Target, ribosome maturation factor RimM from Pseudomonadota (possibly one domain of it): MKSAHKPVELGYISAVHGIKGWVKVHSWTKPMEAIFNYQPWLLEKDKKPVNIVDGRKQGKGLAALLPDYEDREQAARLVGQKIFCRREQLPATEKDEYYWSDLEGLEVRTTHGESLGRVERMMDTGANDVMVIRGDRERLVPFVQGQYVTRVDLEEKLIEVDWDPEF

Starting design, an 83-residue minibinder: QEKEKRLRKRQKKMLARPLLKASRRYKEAKRRLREGIRRGASEDELERLYEEFRRTRRLYAFFSSMFEEFMRMEEELERRARQ

Structure prediction before any mutation:
């Protein structure tokens, strides 16, 4: 079993919500509510699995209630923590869909063969994902397939991009 | 916490750099397009200038949106800390 080596980041706890222990959740999943389907969650600090008591869409965001957090003061200790799950909790991806954990560490190369480095991590900007690439310098390249990203090859551990290496 | 504040400050600089670069390229592309129109450049040259203008505008919009999202998250975290 490979799940214990690298948990998959799903989102983070962004704020306290109300006075009864609820928190606001920012989700990287698409749709955003899918984060509730990937339980138990693993919180960044203690990494112990936790199943939420309740979760729902709240306006443009999400709210969740975790066990043992019953007031605002207790809930505040959760704010800022990233939410992970084990990889095997994720469904198999469809063709041309990729988990962020599958992209991390891949080499990024331009369509002309110039290496930009390796994907250090992914970021969600609301509209599209961005690859944070560590190489001779740090680069941010939008993960937009068919535009900036021309090929993803998990077997060769390579991402090909249409990108100005001087940018 | 002080450690988390330093990390967020570093992340802000990381996001600002490509935004600034994209902004400069967009402004230059816009200026060259306006100049080309003023001087009556050929259809081929104008087409290339429009293509570059649209390309730089798209990339600038992307990084601008990314930076705005980061700043919104920062404001939310600071607002929470005061409650």
């Amino acid at each position: 079993m490979k799940s214990a080596h690298k948990p998959v980041e799903l989102g983070y706890i962004s704020a306290v919500h109300g006075i009864k222990g609820w928190v606001k959740v920012h989700s990287w999943t698409k749709p955003m509510e899918a984060i509730f389907n990937y339980q138990p969650w693993l919180l960044e600090k203690d990494k112990k699995p936790v199943n939420i008591v309740d979760g729902r869409k709240q306006g443009k965001g999400l709210a969740a209630l975790l066990p043992d957090y019953e007031d605002r003061e207790q809930a505040a200790r959760l704010v800022g923590q990233k939410i992970f799950c084990r990889r095997e909790q994720l469904p198999a991806t469809e063709k041309d869909e990729y988990y962020w954990s599958d992209l991390e560490g891949l080499e990024v190369r331009t369509t002309h063969g110039e290496s930009l480095g390796r994907v250090e991590r992914m970021m969600d900007t609301g509209a599209n994902d961005v690859m944070v690439i560590r190489g001779d310098r740090e680069r941010l390249v939008p993960f937009v397939q068919g535009q900036y990203v021309t090929r993803v090859d998990l077997e060769e551990k390579l991402i090909e991009v249409d990108w100005d290496p001087e940018f | 916490q002080e450690k988390e504040k330093r990390l967020r400050k570093r992340q802000k600089k990381m996001l600002a750099r490509p935004l600034l670069k994209a902004s400069r390229r967009y402004k230059e592309a816009k200026r060259r397009l306006r100049e080309g129109i003023r001087r009556g450049a050929s259809e081929d040259e104008l087409e290339r200038l429009y293509e570059e203008f649209r390309r730089t505008r798209r990339l600038y919009a992307f990084f601008s949106s990314m930076f705005e999202e980061f700043m919104r998250m920062e404001e939310e975290l600071e607002r929470r800390a005061r409650q």

RimM helps the small ribosomal subunit mature. The binder laid two helices against a patch of the target that was greasy at its centre and polar or charged at its edges. On helix 1, Met14 touched the target's Leu140, Leu15 touched Met123, and Arg25 paired with Asp164 while resting on Phe167. On helix 2, Leu59 and Phe63 shared Trp163 and Phe167, Phe62 covered Asn128, Val130 and Pro142, and Met66 reached Thr125, Val130 and Leu140. Near the end of that helix, Arg80 lay on Val79. The structures, and the verdicts on whether each mutation strengthened, weakened or left binding alone, were computed, not measured.

**Leu59 to Gln, Glu69 to Lys**

Both mutations fell on helix 2. Leu59 sat against the target's Tyr148, Trp163 and Phe167, while Glu69 made only a faint contact with Thr125. Together they were predicted to be deleterious, and the starting design remained the working design. The model gave no dependable placement for this mutant, so its new contacts cannot be read. One likely factor is that Gln59 put a polar side chain among aromatic neighbours, though Lys69 may have contributed.

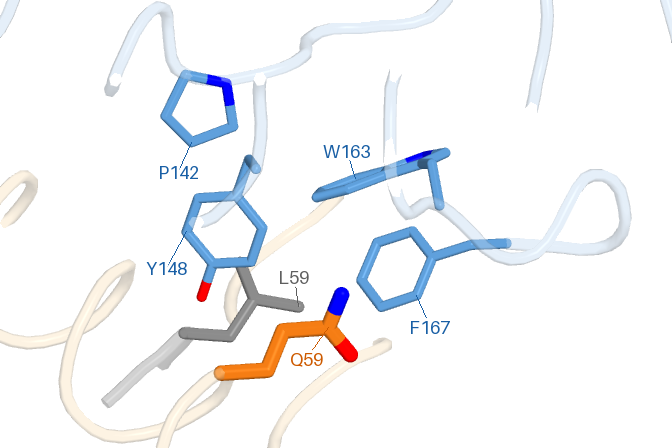
Leu59 to Gln, with the old side chain in gray, the new one in orange and the target's Pro142, Tyr148, Trp163 and Phe167 in blue. The close-ups each come from a single predicted structure, whose polar contacts are dashed; the description keeps to bonds found in a majority of the models.

**Gln11 to Glu, Leu77 to Phe, Arg80 to Tyr**

In the working design, neither Gln11 nor Leu77 had a steady contact with the target, and Arg80 lay on Val79. The combined effect was predicted to be neutral, so the working design stayed as it was. The binder shifted in the model: the backbone of Phe77 hydrogen-bonded to the target's Lys24, and Tyr80 only grazed His17 and Gln58. Binder Arg10 and Arg72 also came near the target's Arg121 and Lys60, and these like charges may have offset the gains.

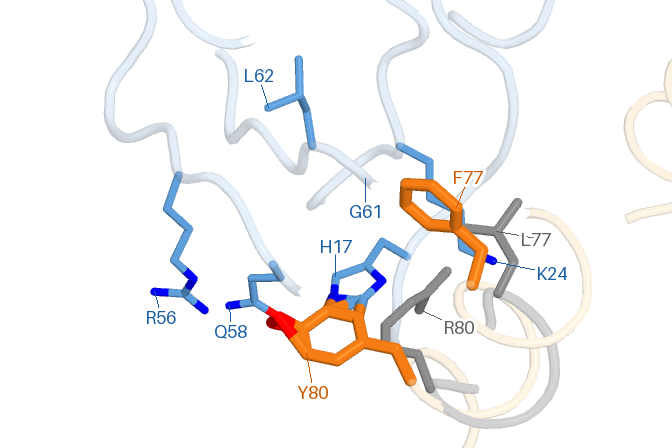
Arg80 to Tyr and Leu77 to Phe, with the old binder laid onto the new pose, near the target's His17, Lys24, Arg56, Gln58, Gly61 and Leu62.

**Ala22 to Arg, Glu76 to Tyr, Arg80 to Ile**

Ala22, on helix 1, lightly touched the target's Phe167. Glu76 had no steady partner, and Arg80 again began on Val79. Predicted affinity fell sharply, and the mutant was set aside. No reliable pose emerged, so the contacts do not explain the loss or divide it among the three mutations. A long, charged Arg22 beside greasy Phe167 is one plausible contributor.

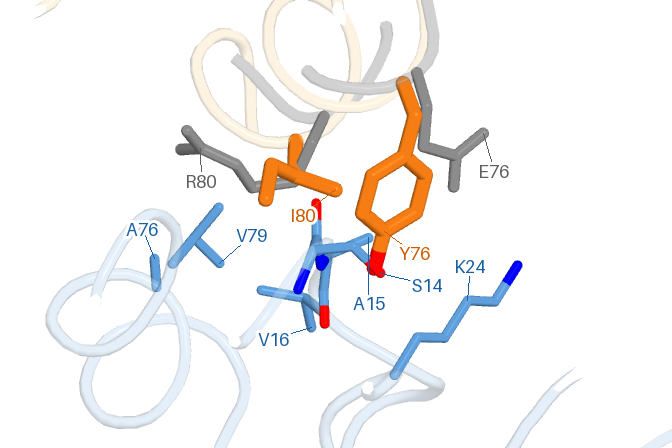
Arg80 to Ile and Glu76 to Tyr, laid onto the earlier design's pose, near the target's Ser14, Ala15, Val16, Lys24, Ala76 and Val79.

**Arg58 to Lys, Leu59 to Trp**

Arg58 brushed the target's Gln147 and Tyr148. Its neighbour Leu59 was more deeply engaged, with Tyr148, Trp163 and Phe167. This mutant was expected to hurt binding, and the working design was kept. Its interface could not be modelled with confidence. Trp59 is greasy enough for these surroundings but much larger than Leu, so crowding is a reasonable suspicion; the effect of Lys58 was not separated.

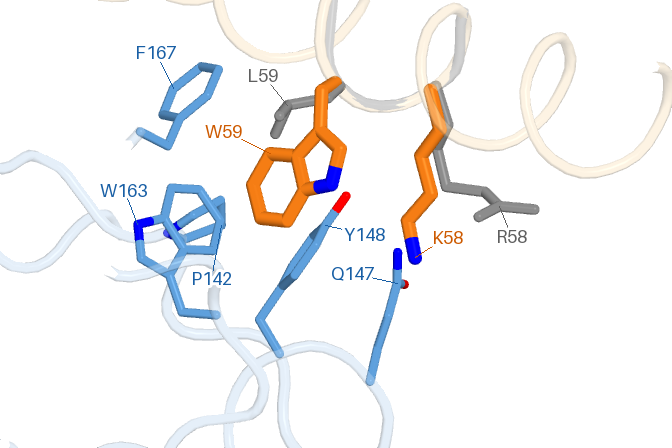
Leu59 to Trp and Arg58 to Lys, laid onto the earlier design's pose, near the target's Pro142, Gln147, Tyr148, Trp163 and Phe167.

**Lys21 to Pro, Phe62 to Trp, Phe63 to Tyr**

Lys21, on helix 1, rested on the target's Phe167 despite the like charge of nearby Arg137. On helix 2, Phe62 covered Asn128, Val130 and Pro142, and Phe63 covered Leu140, Trp163 and Phe167. Making all three mutations was predicted to diminish binding greatly, and none was carried forward. The model found no trustworthy arrangement. Proline tends to break helices, so Pro21 may have disturbed helix 1, but the two aromatic mutations could also have mattered.

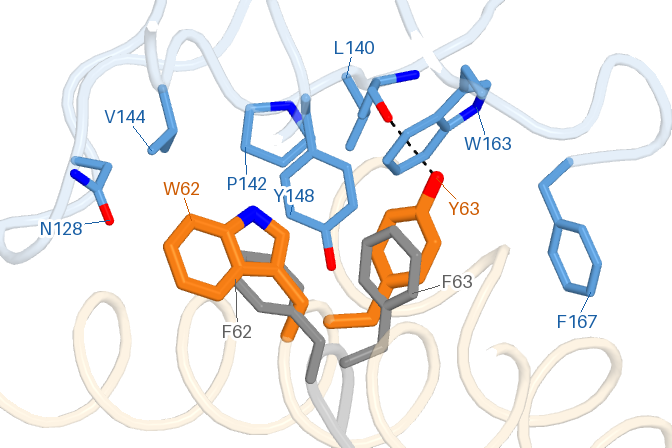
Phe62 to Trp and Phe63 to Tyr near the target's Asn128, Leu140, Pro142, Val144, Tyr148, Trp163 and Phe167.

**Leu77 to Met**

This mutant carried a single mutation, at a helix 2 position with no steady contact to the target. It was predicted to be neutral, and Leu77 stayed in the working design. Met77 also found no steady partner, while Arg17 of the binder came near the target's Arg137, a pairing of like charges. Swapping one greasy side chain for another of similar size, away from the main contacts, probably changed little.

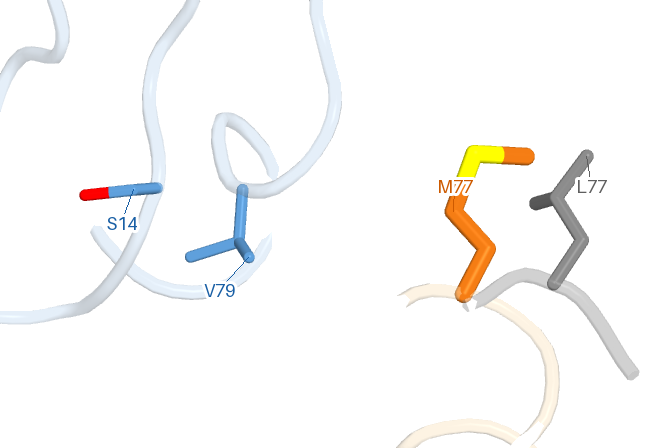
Leu77 to Met near the target's Ser14 and Val79.

**Arg80 to Lys, Gln83 to Asn**

Arg80 lay on the target's Val79, and Gln83, in the loop at the binder's end, touched nothing steadily. No real change in binding was predicted, and the working design was retained. Neither Lys80 nor Asn83 held a steady contact in the model. The loss of Arg80's contact without a predicted penalty suggests that it contributed little.

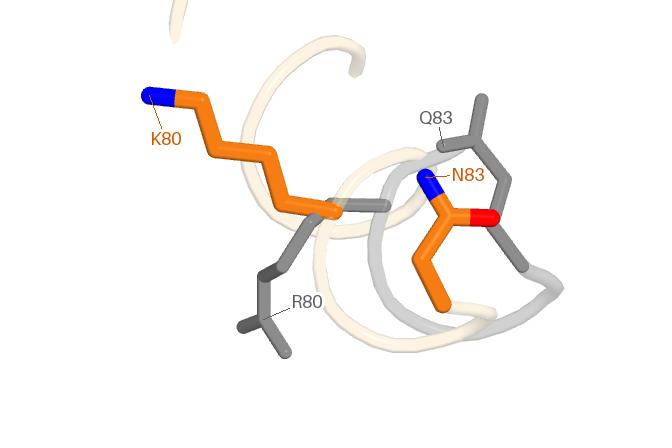
Arg80 to Lys and Gln83 to Asn, with the old binder laid onto the new pose and no target residue close enough to be drawn.

**Met14 to Leu**

Met14, on helix 1, packed against the target's Leu140. Replacing it alone was predicted to leave affinity about where it was, so Met14 remained. Leu14 made only light contact with Glu138 and Leu140. Both side chains are greasy and similar in size, which may be why the exchange was tolerated.

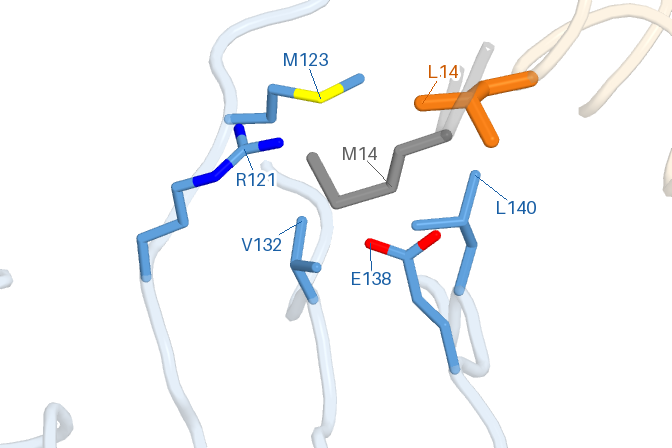
Met14 to Leu near the target's Arg121, Met123, Val132, Glu138 and Leu140.

**Arg25 to Trp**

Arg25, on helix 1, formed a salt bridge with the target's Asp164 and lay on Phe167. This lone mutation removed that charge pairing. Even so, it was predicted to be beneficial, and Trp25 entered the working design. The binder shifted, Trp25 spread over Asp164, Glu166 and Phe167, and Phe62 gained contact with Tyr148. A broad aromatic surface against Phe167 probably more than repaid the lost salt bridge.

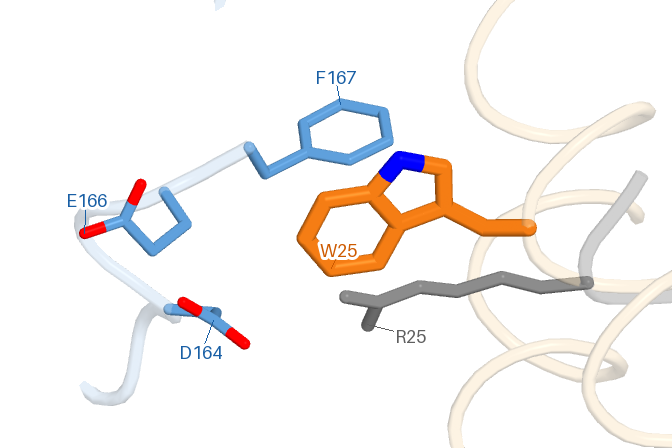
Arg25 to Trp near the target's Asp164, Glu166 and Phe167.

**Leu15 to Trp, Lys21 to Arg, Glu78 to Gln**

In the new working design, Leu15 packed against the target's Met123 and Thr125. Lys21 lay on Phe167 and hydrogen-bonded to the backbone of Glu166, and Glu78 lightly touched Lys24. Predicted affinity fell, and the mutant went no further. Trp15 did reach farther, to Val130 and Leu140, but Met14 lost Val132, Phe62 lost Tyr148 and Met66 lost Val130. Arg21 also gave up the hydrogen bond. The bulk of Trp15 may have displaced its greasy neighbours, although the three mutations were not tested apart.

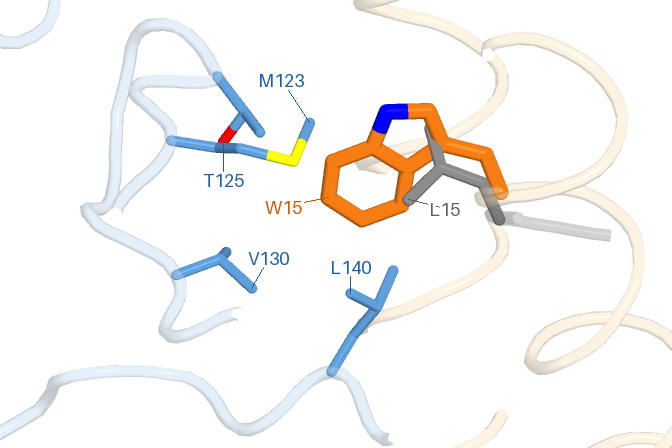
Leu15 to Trp near the target's Met123, Thr125, Val130 and Leu140.

**Met66 to Asn, Glu69 to Ala**

Both residues faced the target's loop on helix 2: Met66 touched Thr125 and Val130, and Glu69 lay along Thr125, Gly126 and Ala127. The pair was predicted to boost binding greatly, and both mutations joined the working design. Asn66 hydrogen-bonded to Thr125 and Asn128, including the backbone of Asn128, while Ala69 kept to Ala127. The pose moved, with Leu15 gaining Leu140 and Phe62 exchanging Tyr148 for Val130. A polar side chain facing a polar loop is the likeliest benefit, but Ala69 may share the credit.

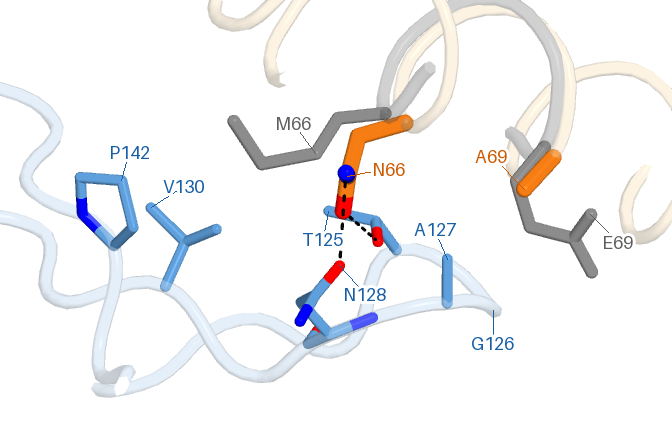
Met66 to Asn and Glu69 to Ala near the target's Thr125, Gly126, Ala127, Asn128, Val130 and Pro142.

**Leu15 to Ile, Asn66 to Gln**

Leu15 now packed against the target's Met123, Thr125 and Leu140, and Asn66 held its hydrogen bonds to the loop. Both replacements kept the chemical character of the originals. Nevertheless, a large drop in affinity was predicted, and the working design was unchanged. Ile15 kept only Met123, and Gln66 still bonded to Thr125 and Asn128 but not to the latter's backbone. Small differences in side-chain shape and length may matter here, though the two effects cannot be separated.

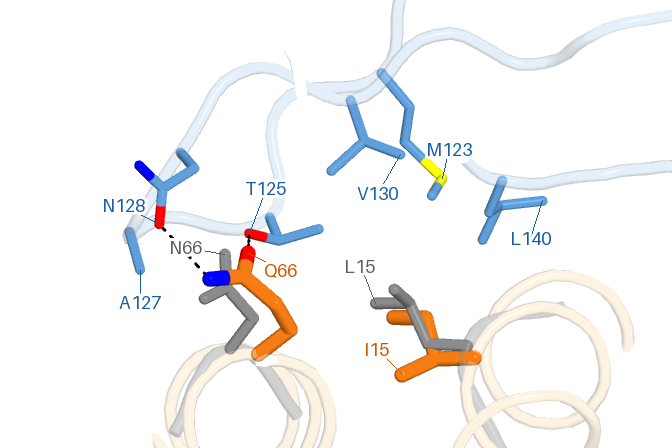
Asn66 to Gln and Leu15 to Ile near the target's Met123, Thr125, Ala127, Asn128, Val130 and Leu140.

**Glu52 to Arg, Arg58 to Ala**

Glu52, on helix 2, sat close to the target's Asp164, negative beside negative. Arg58 merely brushed Gln147 and Tyr148. The two mutations together were expected to help, and both were carried forward. Arg52 formed a salt bridge with Asp164, while Ala58 kept the same light touch as Arg58. Replacing a repulsion with an attraction is the probable reason, although Ala58 was not tested alone.

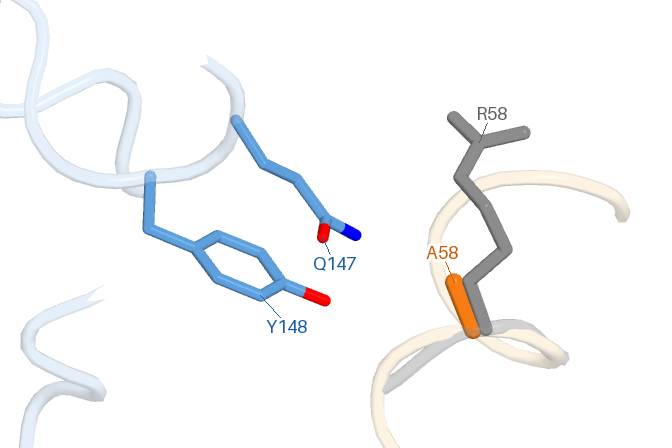
Arg58 to Ala near the target's Gln147 and Tyr148.

**Leu59 to Ala, Asn66 to Phe**

Leu59 still filled the space by the target's Tyr148, Trp163 and Phe167, and Asn66 was still hydrogen-bonded to Thr125 and Asn128. This mutant was predicted to be strongly deleterious, leaving the working design in place. No confident interface was modelled. Ala59 offers far less greasy surface and Phe66 cannot replace the side-chain hydrogen bonds, so either or both may have been costly.

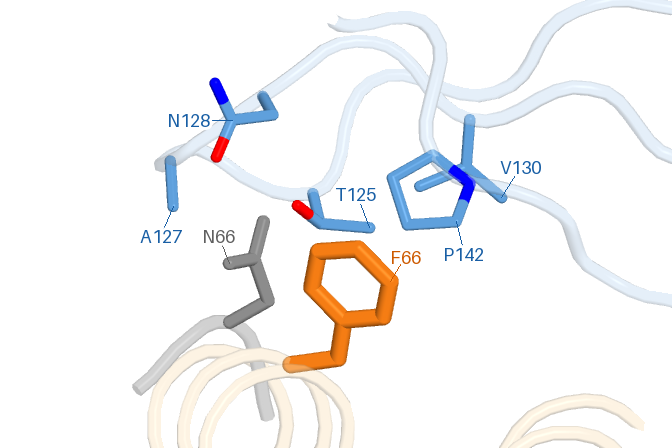
Asn66 to Phe near the target's Thr125, Ala127, Asn128, Val130 and Pro142.

**Gln11 to Asn, Pro18 to Ala, Phe62 to Arg**

Gln11 packed against the target's Met123, Pro18 against Leu140 and Phe167, and Phe62 against Asn128, Val130 and Pro142. Predicted affinity rose, and all three mutations were kept. Asn11 hydrogen-bonded to Arg121, and Ala18 touched its old partners only lightly. Arg62 hydrogen-bonded to Asn128 and Gln147 while lying against Pro142, Val144 and Tyr148. Arg10 gained a salt bridge with Glu138, though Arg17 lost its own. The new polar contacts plausibly outweighed the lost greasy ones, but no single mutation can claim the gain.

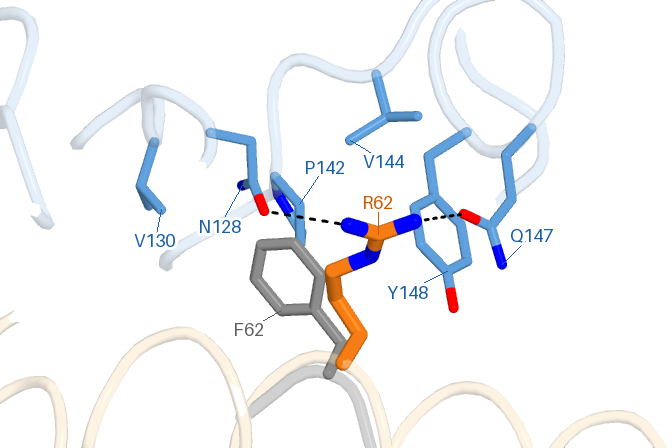
Phe62 to Arg near the target's Asn128, Val130, Pro142, Val144, Gln147 and Tyr148.

**The final design**

This last mutant was the best of all, with predicted affinity far above that of the starting design and a confidently modelled interface. Whether it binds in reality is unknown.

Final design: QEKEKRLRKRNKKMLARALLKASRWYKEAKRRLREGIRRGASEDELERLYERFRRTRALYARFSSNFEAFMRMEEELERRARQ

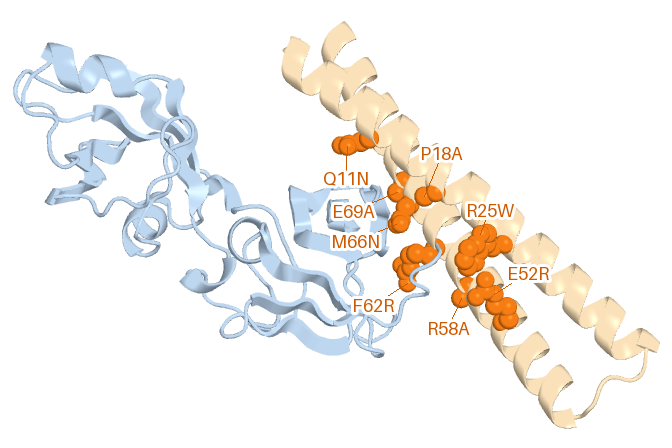
The whole final complex, with the target in pale blue, the binder in pale orange and the side chains that differ from the start as orange spheres.

**What this target wants from a binder**

The predictions favor a greasy core with polar and charged contacts around it. Leu59 and Phe63 serve the target's Trp163 and Phe167. Gln, Trp and Ala at position 59 all appeared in losing mutants, as did Tyr63, always with other mutations, so keeping Leu and Phe is prudent but not proven. Leu15 is similar: Trp and Ile both lost in company. Position 14 accepts Met or Leu.

The clearest single lesson is at position 25, where a broad aromatic side chain over Phe167 was favored over a salt bridge. Beside the loop from Thr125 to Asn128, Asn66 with a small Ala69 looks best; Met was inferior as part of a pair, and Gln and Phe fell in mixed mutants. Position 62 can take Arg, which joins polar and greasy contacts, though its gain was shared.

Charge should complement the target: Arg52 and Arg55 meet Asp164 and Asp162, and Arg10 meets Glu138. Negative side chains near those acids are best avoided, as is proline within helix 1 at position 21, although that warning rests on a triple mutant. Positions 77, 80 and 83 carry little of the interface, and mild changes there are predicted to matter least.